The target is a response regulator transcription factor from Actinomycetes, possibly a single domain of it.

Target sequence: MGAAREVLLAEPGLDREACAAVVAGAGLPRPPRAWPCELTDREVDVLRLAARGLTNRAIAGALGVAERTVGHHLAHVYDKTGRRTRAGAAVFAMEHGLLPG

Starting nanobody, numbered sequentially along the chain: QVQLQESGGGLVQAGGSLRLSCAASERISSIQQMGWFRQGPGKEREFAAAIFLIVDETYYADSVKGRFTISRDNDKNTVYLQMNSLKPDDTAVYYCAAARYISFSYYDSEDYYDYWGQGTQVTVSS

Modelled complex:
């Protein structure tokens, strides 16, 4: 249990297409979040920082991933949300309560 | 190696205030997230507050919202926890923690944090 929990918490790029809290009933330490448009935890991390105006380089440094990886996550965010710009993605984040506030 | 030192703990009456400090022993150029956890008598350690340093955003456990404020010193590697309206249930050892990278999903999980202080005791008398 502990090892599986650590893998889930520490594994960048873990694809969590969890739909709802029902999946969370499998005894894992933290239920997967049900993000809009099937966004993964990592894609939401990138989206939230991008919405704050951080460059891909700054996002990469904050998340501990390569800049290229940030670019891939943003591309997926655009595909999944139907937004084509950072401004559009930021509006999406605000509309769906993904920004603190 | 990063070392964290908490200070400011002590004995205070219910309704009082304390301010905890957490200082890094050396410059932490890659630390992006800091938090406070606490462990009351006979309880498991629990999340109290976190701050994301690059975006200056803060998060709180429900049990402390409105009473505790996490902040940082822009010119120092120091994070603070201002604790107001203290209750006996706030009695705990308070631990400062730091992580190299941020996570909006796991900021409240102790397993996410890489570095830990030794803790400072806060005792709230009724």
């Amino acid at each position: 249990m502990g090892a599986a929990r650590e893998v889930l918490l520490a594994e960048p790029g873990l694809d969590r297409e969890a739909c709802a809290a029902v999946v969370a009933g499998a005894g894992l330490p933290r239920p997967p979040r049900a993000w809009p448009c099937e966004l993964t935890d990592r894609e939401v991390d990138v989206l939230r920082l991008a919405a704050r105006g951080l460059t891909n380089r700054a996002i990469a440094g904050a998340l501990g991933v390569a800049e290229r990886t940030v670019g891939h996550h943003l591309a997926h965010v655009y595909d999944k949300t139907g937004r084509r710009t950072r401004a559009g993605a930021a509006v999406f984040a605000m509309e769906h309560g993904l920004l603190p506030g | 190696q990063v070392q964290l030192q908490e200070s400011g703990g002590g004995l205070v009456q219910a309704g009082g205030s304390l301010r905890l400090s957490c200082a890094a022993s050396e410059r932490i150029s890659s630390i992006q997230q800091m938090g406070w956890f606490r462990q009351g008598p006979g309880k498991e350690r629990e999340f109290a507050a976190a701050i994301f340093l690059i975006v200056d955003e803060t998060y709180y456990a429900d049990s402390v919202k409105g009473r505790f404020t996490i902040s940082r010193d822009n010119d120092k590697n120091t994070v603070y926890l201002q604790m107001n309206s203290l209750k006996p249930d706030d009695t705990a050892v308070y631990y400062c923690a730091a992580a190299r990278y941020i996570s909006f999903s796991y900021y409240d999980s102790e397993d996410y944090y890489d570095y830990w202080g030794q803790g400072t005791q806060v005792t709230v008398s009724s």

Every structure and every effect on binding here comes from computation, not experiment.

## Candidate 1: I54→F

The I54→F variant is predicted to be less able to bind the target. In CDR2, I54 rests against the target's L54, a natural hydrophobic pairing. With phenylalanine the complex has no reliable placement, so the ring may be too bulky here.

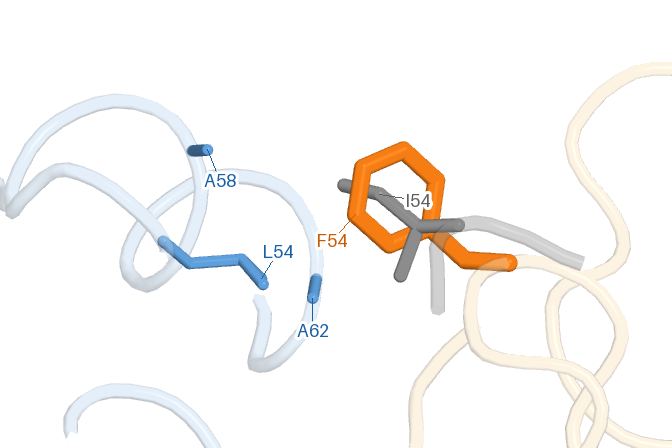
I54→F near target L54, A58 and A62, with the old side chain gray, the new one orange and target residues blue. Each close-up shows one of several predicted models, with close polar atoms joined by dashes; only those that persist from model to model count as bonds in the text.

## Candidate 2: Y59→R

If Y59→R is introduced, the computed verdict is essentially no change. This CDR2 tyrosine hydrogen-bonds to target R48 and touches P100. Arginine keeps the P100 contact but trades the bond for a nearby like charge, which suggests the bond is dispensable. Y59 stays.

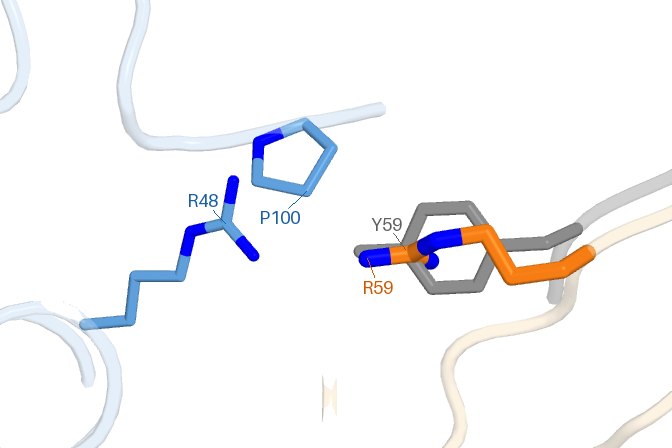
Y59→R beside target R48 and P100.

## Candidate 3: S109→R

The S109→R variant's predicted affinity rises above the starting design's. Neither side chain at this CDR3 position makes lasting contact with the target, so the contacts don't explain the gain. This becomes the current lead.

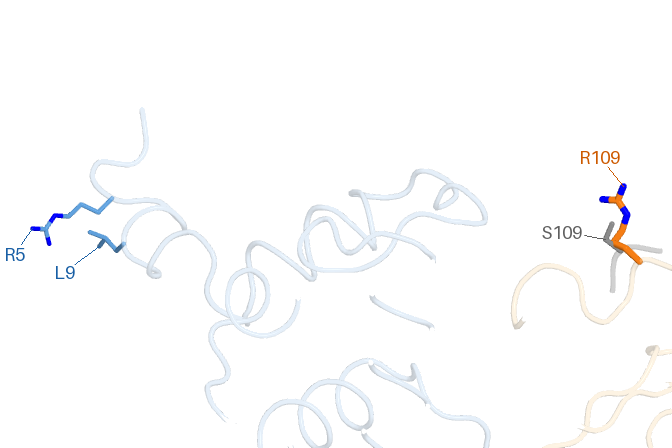
S109→R, shown with target R5 and L9.

## Candidate 4: Q32→Y

Q32→Y is expected to leave the binder less able to bind than the current lead. Q32, in CDR1, lies against target A62, and tyrosine touches G61 as well. The wider contact doesn't pay, perhaps because a large ring sits awkwardly against such small residues.

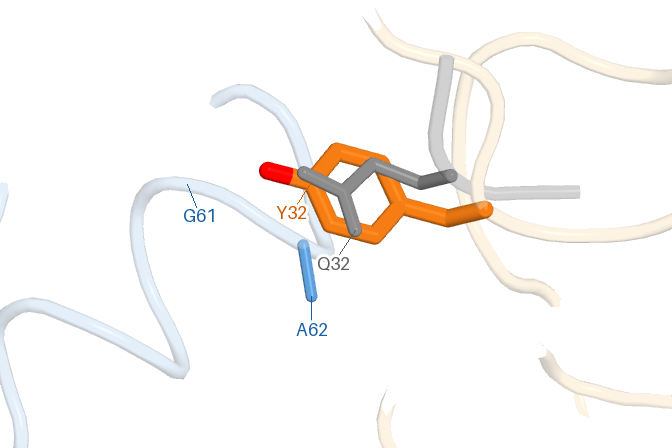
Q32→Y beside target G61 and A62.

## Candidate 5: Q33→A

With Q33→A, the computed verdict is severe impairment. Q33 in CDR1 has no stable target contact, yet the alanine variant cannot be placed with confidence. The effect may be indirect, with a larger side chain needed to support the binding loops.

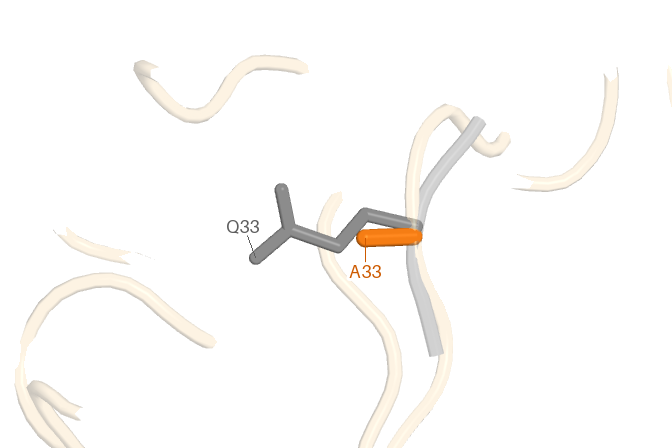
Q33→A laid onto the earlier design's pose, with no target residue close enough to draw.

## Candidate 6: Y101→I

The Y101→I variant's predicted affinity sinks far below the current lead's. Y101, in CDR3, covers target A62, L63 and G64, where a helix gives way to a loop. Isoleucine yields no dependable binding mode, possibly because it is too short and branched to span that patch.

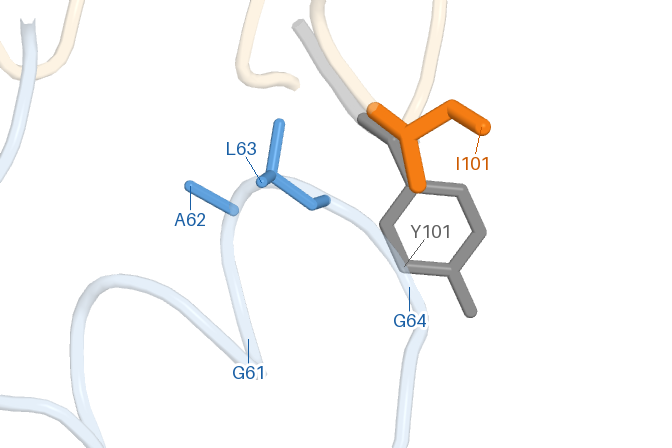
Y101→I beside target G61, A62, L63 and G64.

## Candidate 7: Y101→M/F104→Y/S105→T

The Y101→M/F104→Y/S105→T variant is predicted to bind about as well as the current lead, which stays in place. The binder shifts, and M101 keeps target G64 while exchanging A62 and L63 for R16. Y104 meets target D45, R48 and L49 just as phenylalanine did. S105 only grazed target R33 and D41, whereas T105 forms a backbone hydrogen bond to R30.

Elsewhere, binder S103 hydrogen-bonds to target E17 and binder D114 forms a salt bridge with R16, while Q32 leaves A62. Gains and losses may cancel, but these CDR3 swaps can't be judged separately.

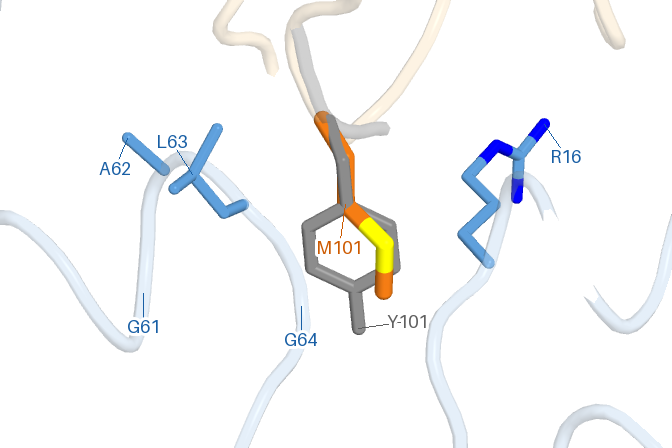
Y101→M near target R16 and G61 to G64, with the old binder laid onto the new pose.

## Candidate 8: Q32→R

If Q32→R is introduced, the predicted result is impairment. Arginine keeps the contact with target A62, touches G61 and hydrogen-bonds to its backbone. Binder E57 and Y59 gain a salt bridge and a hydrogen bond with target R48, and F104 a backbone hydrogen bond to D45, while V55 loses target L54. The added polar contacts bring no net benefit, and it isn't clear why.

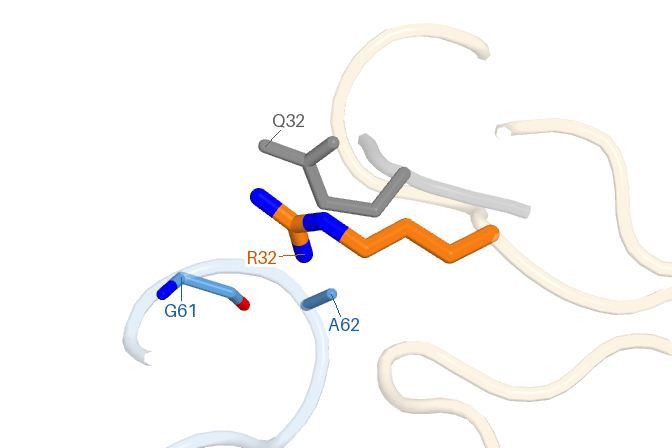
Q32→R beside target G61 and A62.

## Candidate 9: I102→T/F104→I/Y106→L

Modelled affinity for I102→T/F104→I/Y106→L falls far below the current lead's. In the lead, I102 nestles against target L49, A62 and L63 and makes a main-chain hydrogen bond with A62. F104 covers D45, R48 and L49, while Y106 only brushes target R33. The variant finds no convincing fit. Shrinking both 102 and 104 plausibly strips hydrophobic cover from L49, though no single swap can be blamed.

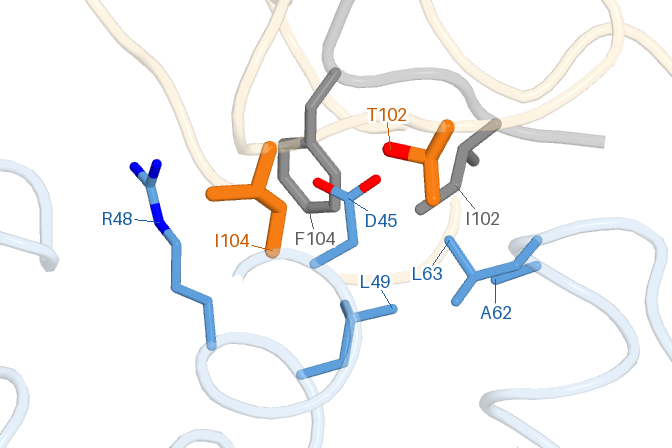
I102→T and F104→I near target D45, R48, L49, A62 and L63.

## Candidate 10: I54→V/Y59→K/Y101→D

I54→V/Y59→K/Y101→D is expected to leave the binder much less able to bind. In the current lead, I54 meets target L54, Y59 skims P100, and Y101 covers A62 to G64. The variant's position on the target is unresolved. A charged aspartate on that nonpolar patch is a reasonable suspect, but the other swaps may contribute.

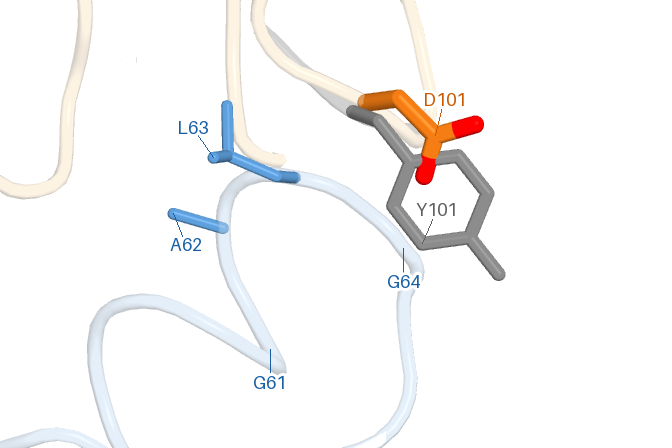
Y101→D near target G61 to G64, with the variant laid onto the earlier design's pose.

## Candidate 11: F104→L

For F104→L, the computed verdict is a large impairment. F104 lies along the target helix bearing D45, R48 and L49, and leucine leaves no trustworthy model of the complex. Hydrophobicity alone seems insufficient. A flat ring probably suits this surface, consistent with tyrosine keeping these contacts in candidate 7.

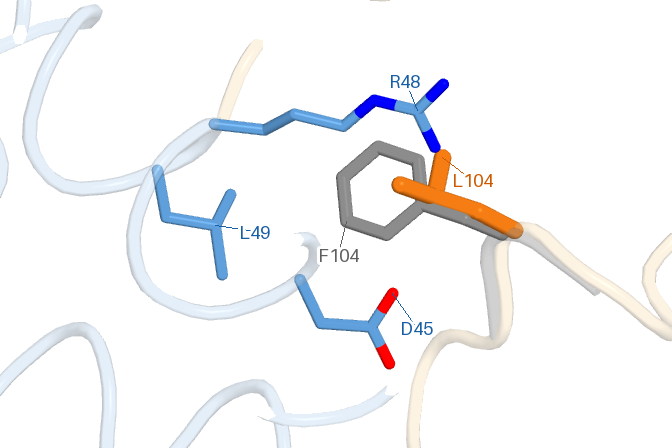
F104→L near target D45, R48 and L49, with the variant laid onto the earlier design's pose.

## Candidate 12: I102→Y

The I102→Y variant's predicted affinity climbs above the current lead's. Tyrosine retains isoleucine's contacts with target L49, A62 and L63, including the main-chain bond to A62. It also reaches D45 and hydrogen-bonds to R48, so it probably suits a hydrophobic site with a polar rim.

The binder shifts, with E57 gaining a salt bridge and Y59 a hydrogen bond to target R48. F104 trades target D45 for W35, V55 loses target L54, and Y101 loses A62. This is now the current lead, carrying S109→R and I102→Y.

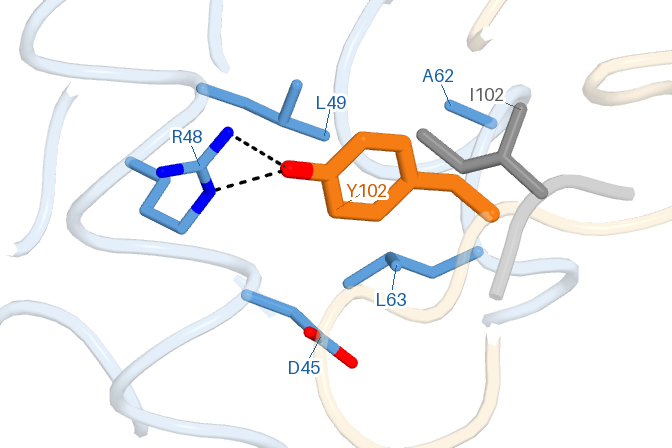
I102→Y among target D45, R48, L49, A62 and L63.

## Candidate 13: Q33→I/Y102→I/S103→R

The Q33→I/Y102→I/S103→R variant is predicted to be better able to bind, and takes over as the current lead. I33, like glutamine, makes no persistent target contact. The restored I102 gives up target D45 and R48, keeps L49, A62, L63 and the A62 bond, and adds a backbone hydrogen bond to R42. S103 hardly reached target D45, while R103 lies against R42 despite their like charges.

Binder F104 leaves target W35 to settle on D45 and L49, and S105 and Y106 lose target D41. Better seating of CDR3 or internal support from I33 could explain the gain, but neither is isolated.

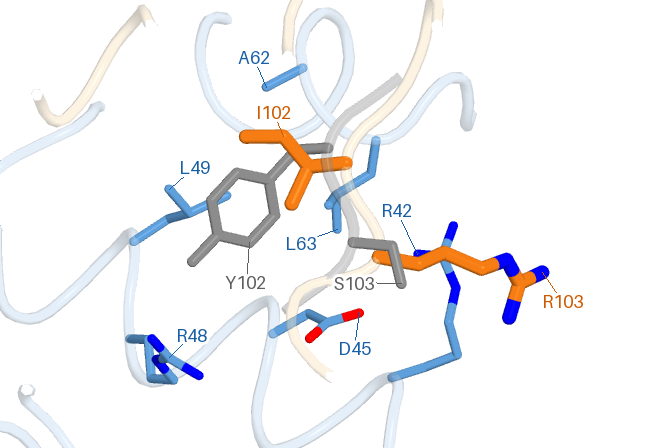
Y102→I and S103→R near target R42, D45, R48, L49, A62 and L63.

## Candidate 14: F104→Q

If F104→Q is introduced, the predicted outcome is severe impairment. In the current lead, F104 covers target D45, R48 and L49 and bonds to D45 through its backbone. Glutamine could in principle pair with the charged residues, but no credible complex emerges, again pointing to a need for the ring.

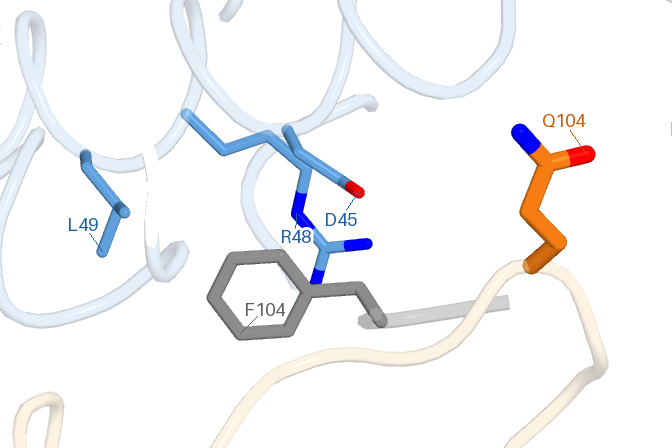
F104→Q near target D45, R48 and L49, with the variant laid onto the earlier design's pose.

## Candidate 15: Q32→L

The Q32→L variant's computed affinity drops far below the current lead's. Glutamine touches target A62, and with leucine the docking becomes uncertain. Aromatic, charged and aliphatic replacements have all fared worse, suggesting that glutamine's size and neutral polar tip matter in a way this contact doesn't reveal.

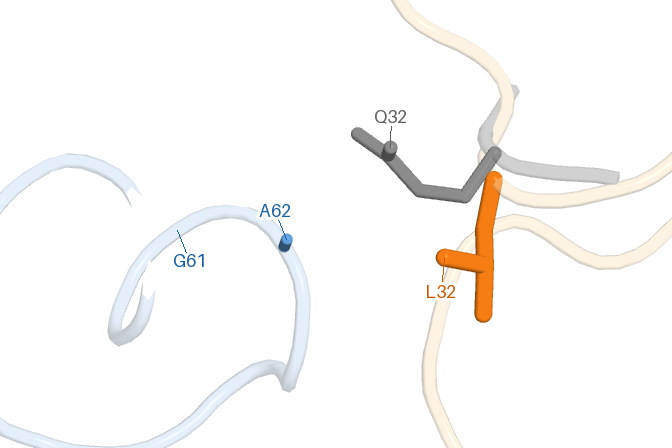
Q32→L near target G61 and A62, with the variant laid onto the earlier design's pose.

## Candidate 16: Y101→V/F104→P/R109→G

Y101→V/F104→P/R109→G is expected to leave the binder far less able to bind, and it gives no reliable pose. It removes the ring covering target L63 and G64, the ring lying along D45, R48 and L49, and the previously helpful R109, which has no steady contact. Proline also lacks the backbone NH that could bond to D45. Any of these may contribute.

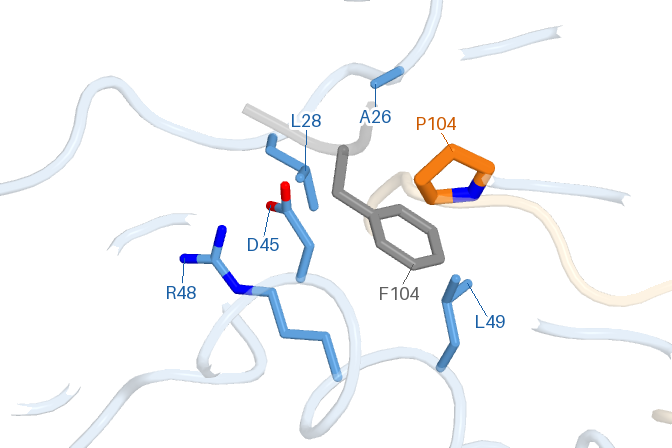
F104→P, shown with target A26, L28, D45, R48 and L49.

## Candidate 17: Y101→I

With Y101→I on the current lead, the computed verdict is impairment, though milder than in candidate 6. Tyrosine touches target L63 and G64, while isoleucine holds only L63, which fits a need for reach. Binder S105 gains a backbone hydrogen bond to target R30 and R109 leans on it too, apparently without compensating.

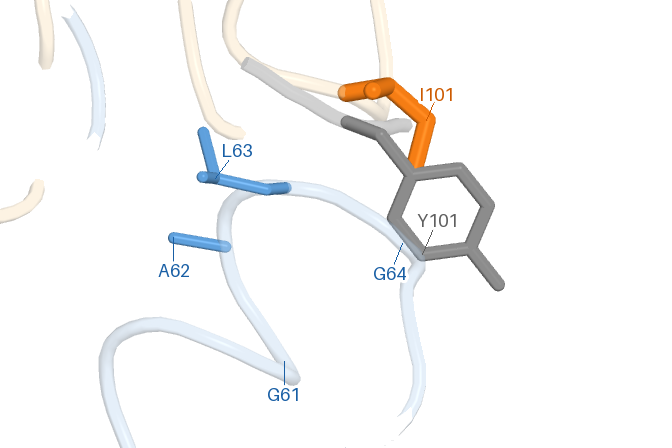
Y101→I in the current lead, beside target G61, A62, L63 and G64.

## What the predictions favor

The best design is candidate 13, which differs from the start by Q33→I/S103→R/S109→R. It is predicted to bind far better than the starting nanobody, with moderate confidence in the modelled interface.

Final sequence: QVQLQESGGGLVQAGGSLRLSCAASERISSIQIMGWFRQGPGKEREFAAAIFLIVDETYYADSVKGRFTISRDNDKNTVYLQMNSLKPDDTAVYYCAAARYIRFSYYDREDYYDYWGQGTQVTVSS

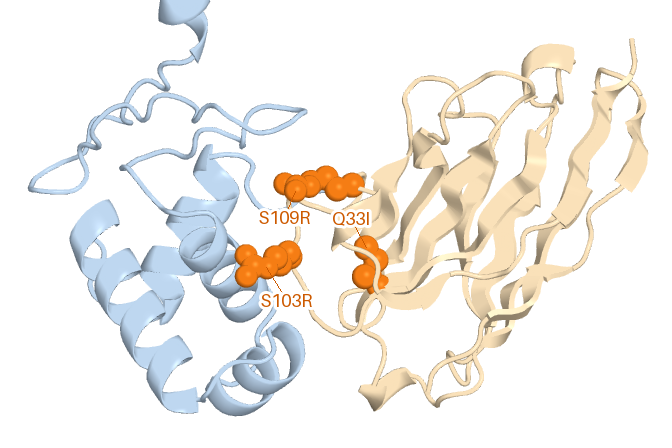
The final complex, with the target pale blue, the binder pale orange and side chains that differ from the start as orange spheres.

The predictions favor a CDR3 that covers the target's L49, A62 and L63. Binder position 104 wants an aromatic ring along D45, R48 and L49. Position 102 takes isoleucine or tyrosine, with its backbone bonded to A62. Position 101 does best with tyrosine reaching L63 and G64, and methionine is tolerated only in the combination tried.

Around that core, the models favor binder Q32 against target A62 and I54 against target L54. The final design also sets V55 against target R52 and meets target arginines with acids, pairing E57 with R48 and R52, and D108 with R30, though none of these was varied. Position 59 is more forgiving. R109 helps for unclear reasons, while I33 and R103 are supported only as part of a combined swap.

Avoid non-aromatic residues at 104, short side chains at 101, phenylalanine at 54, alanine at 33, and tyrosine, arginine or leucine at 32, even where a swap adds contacts.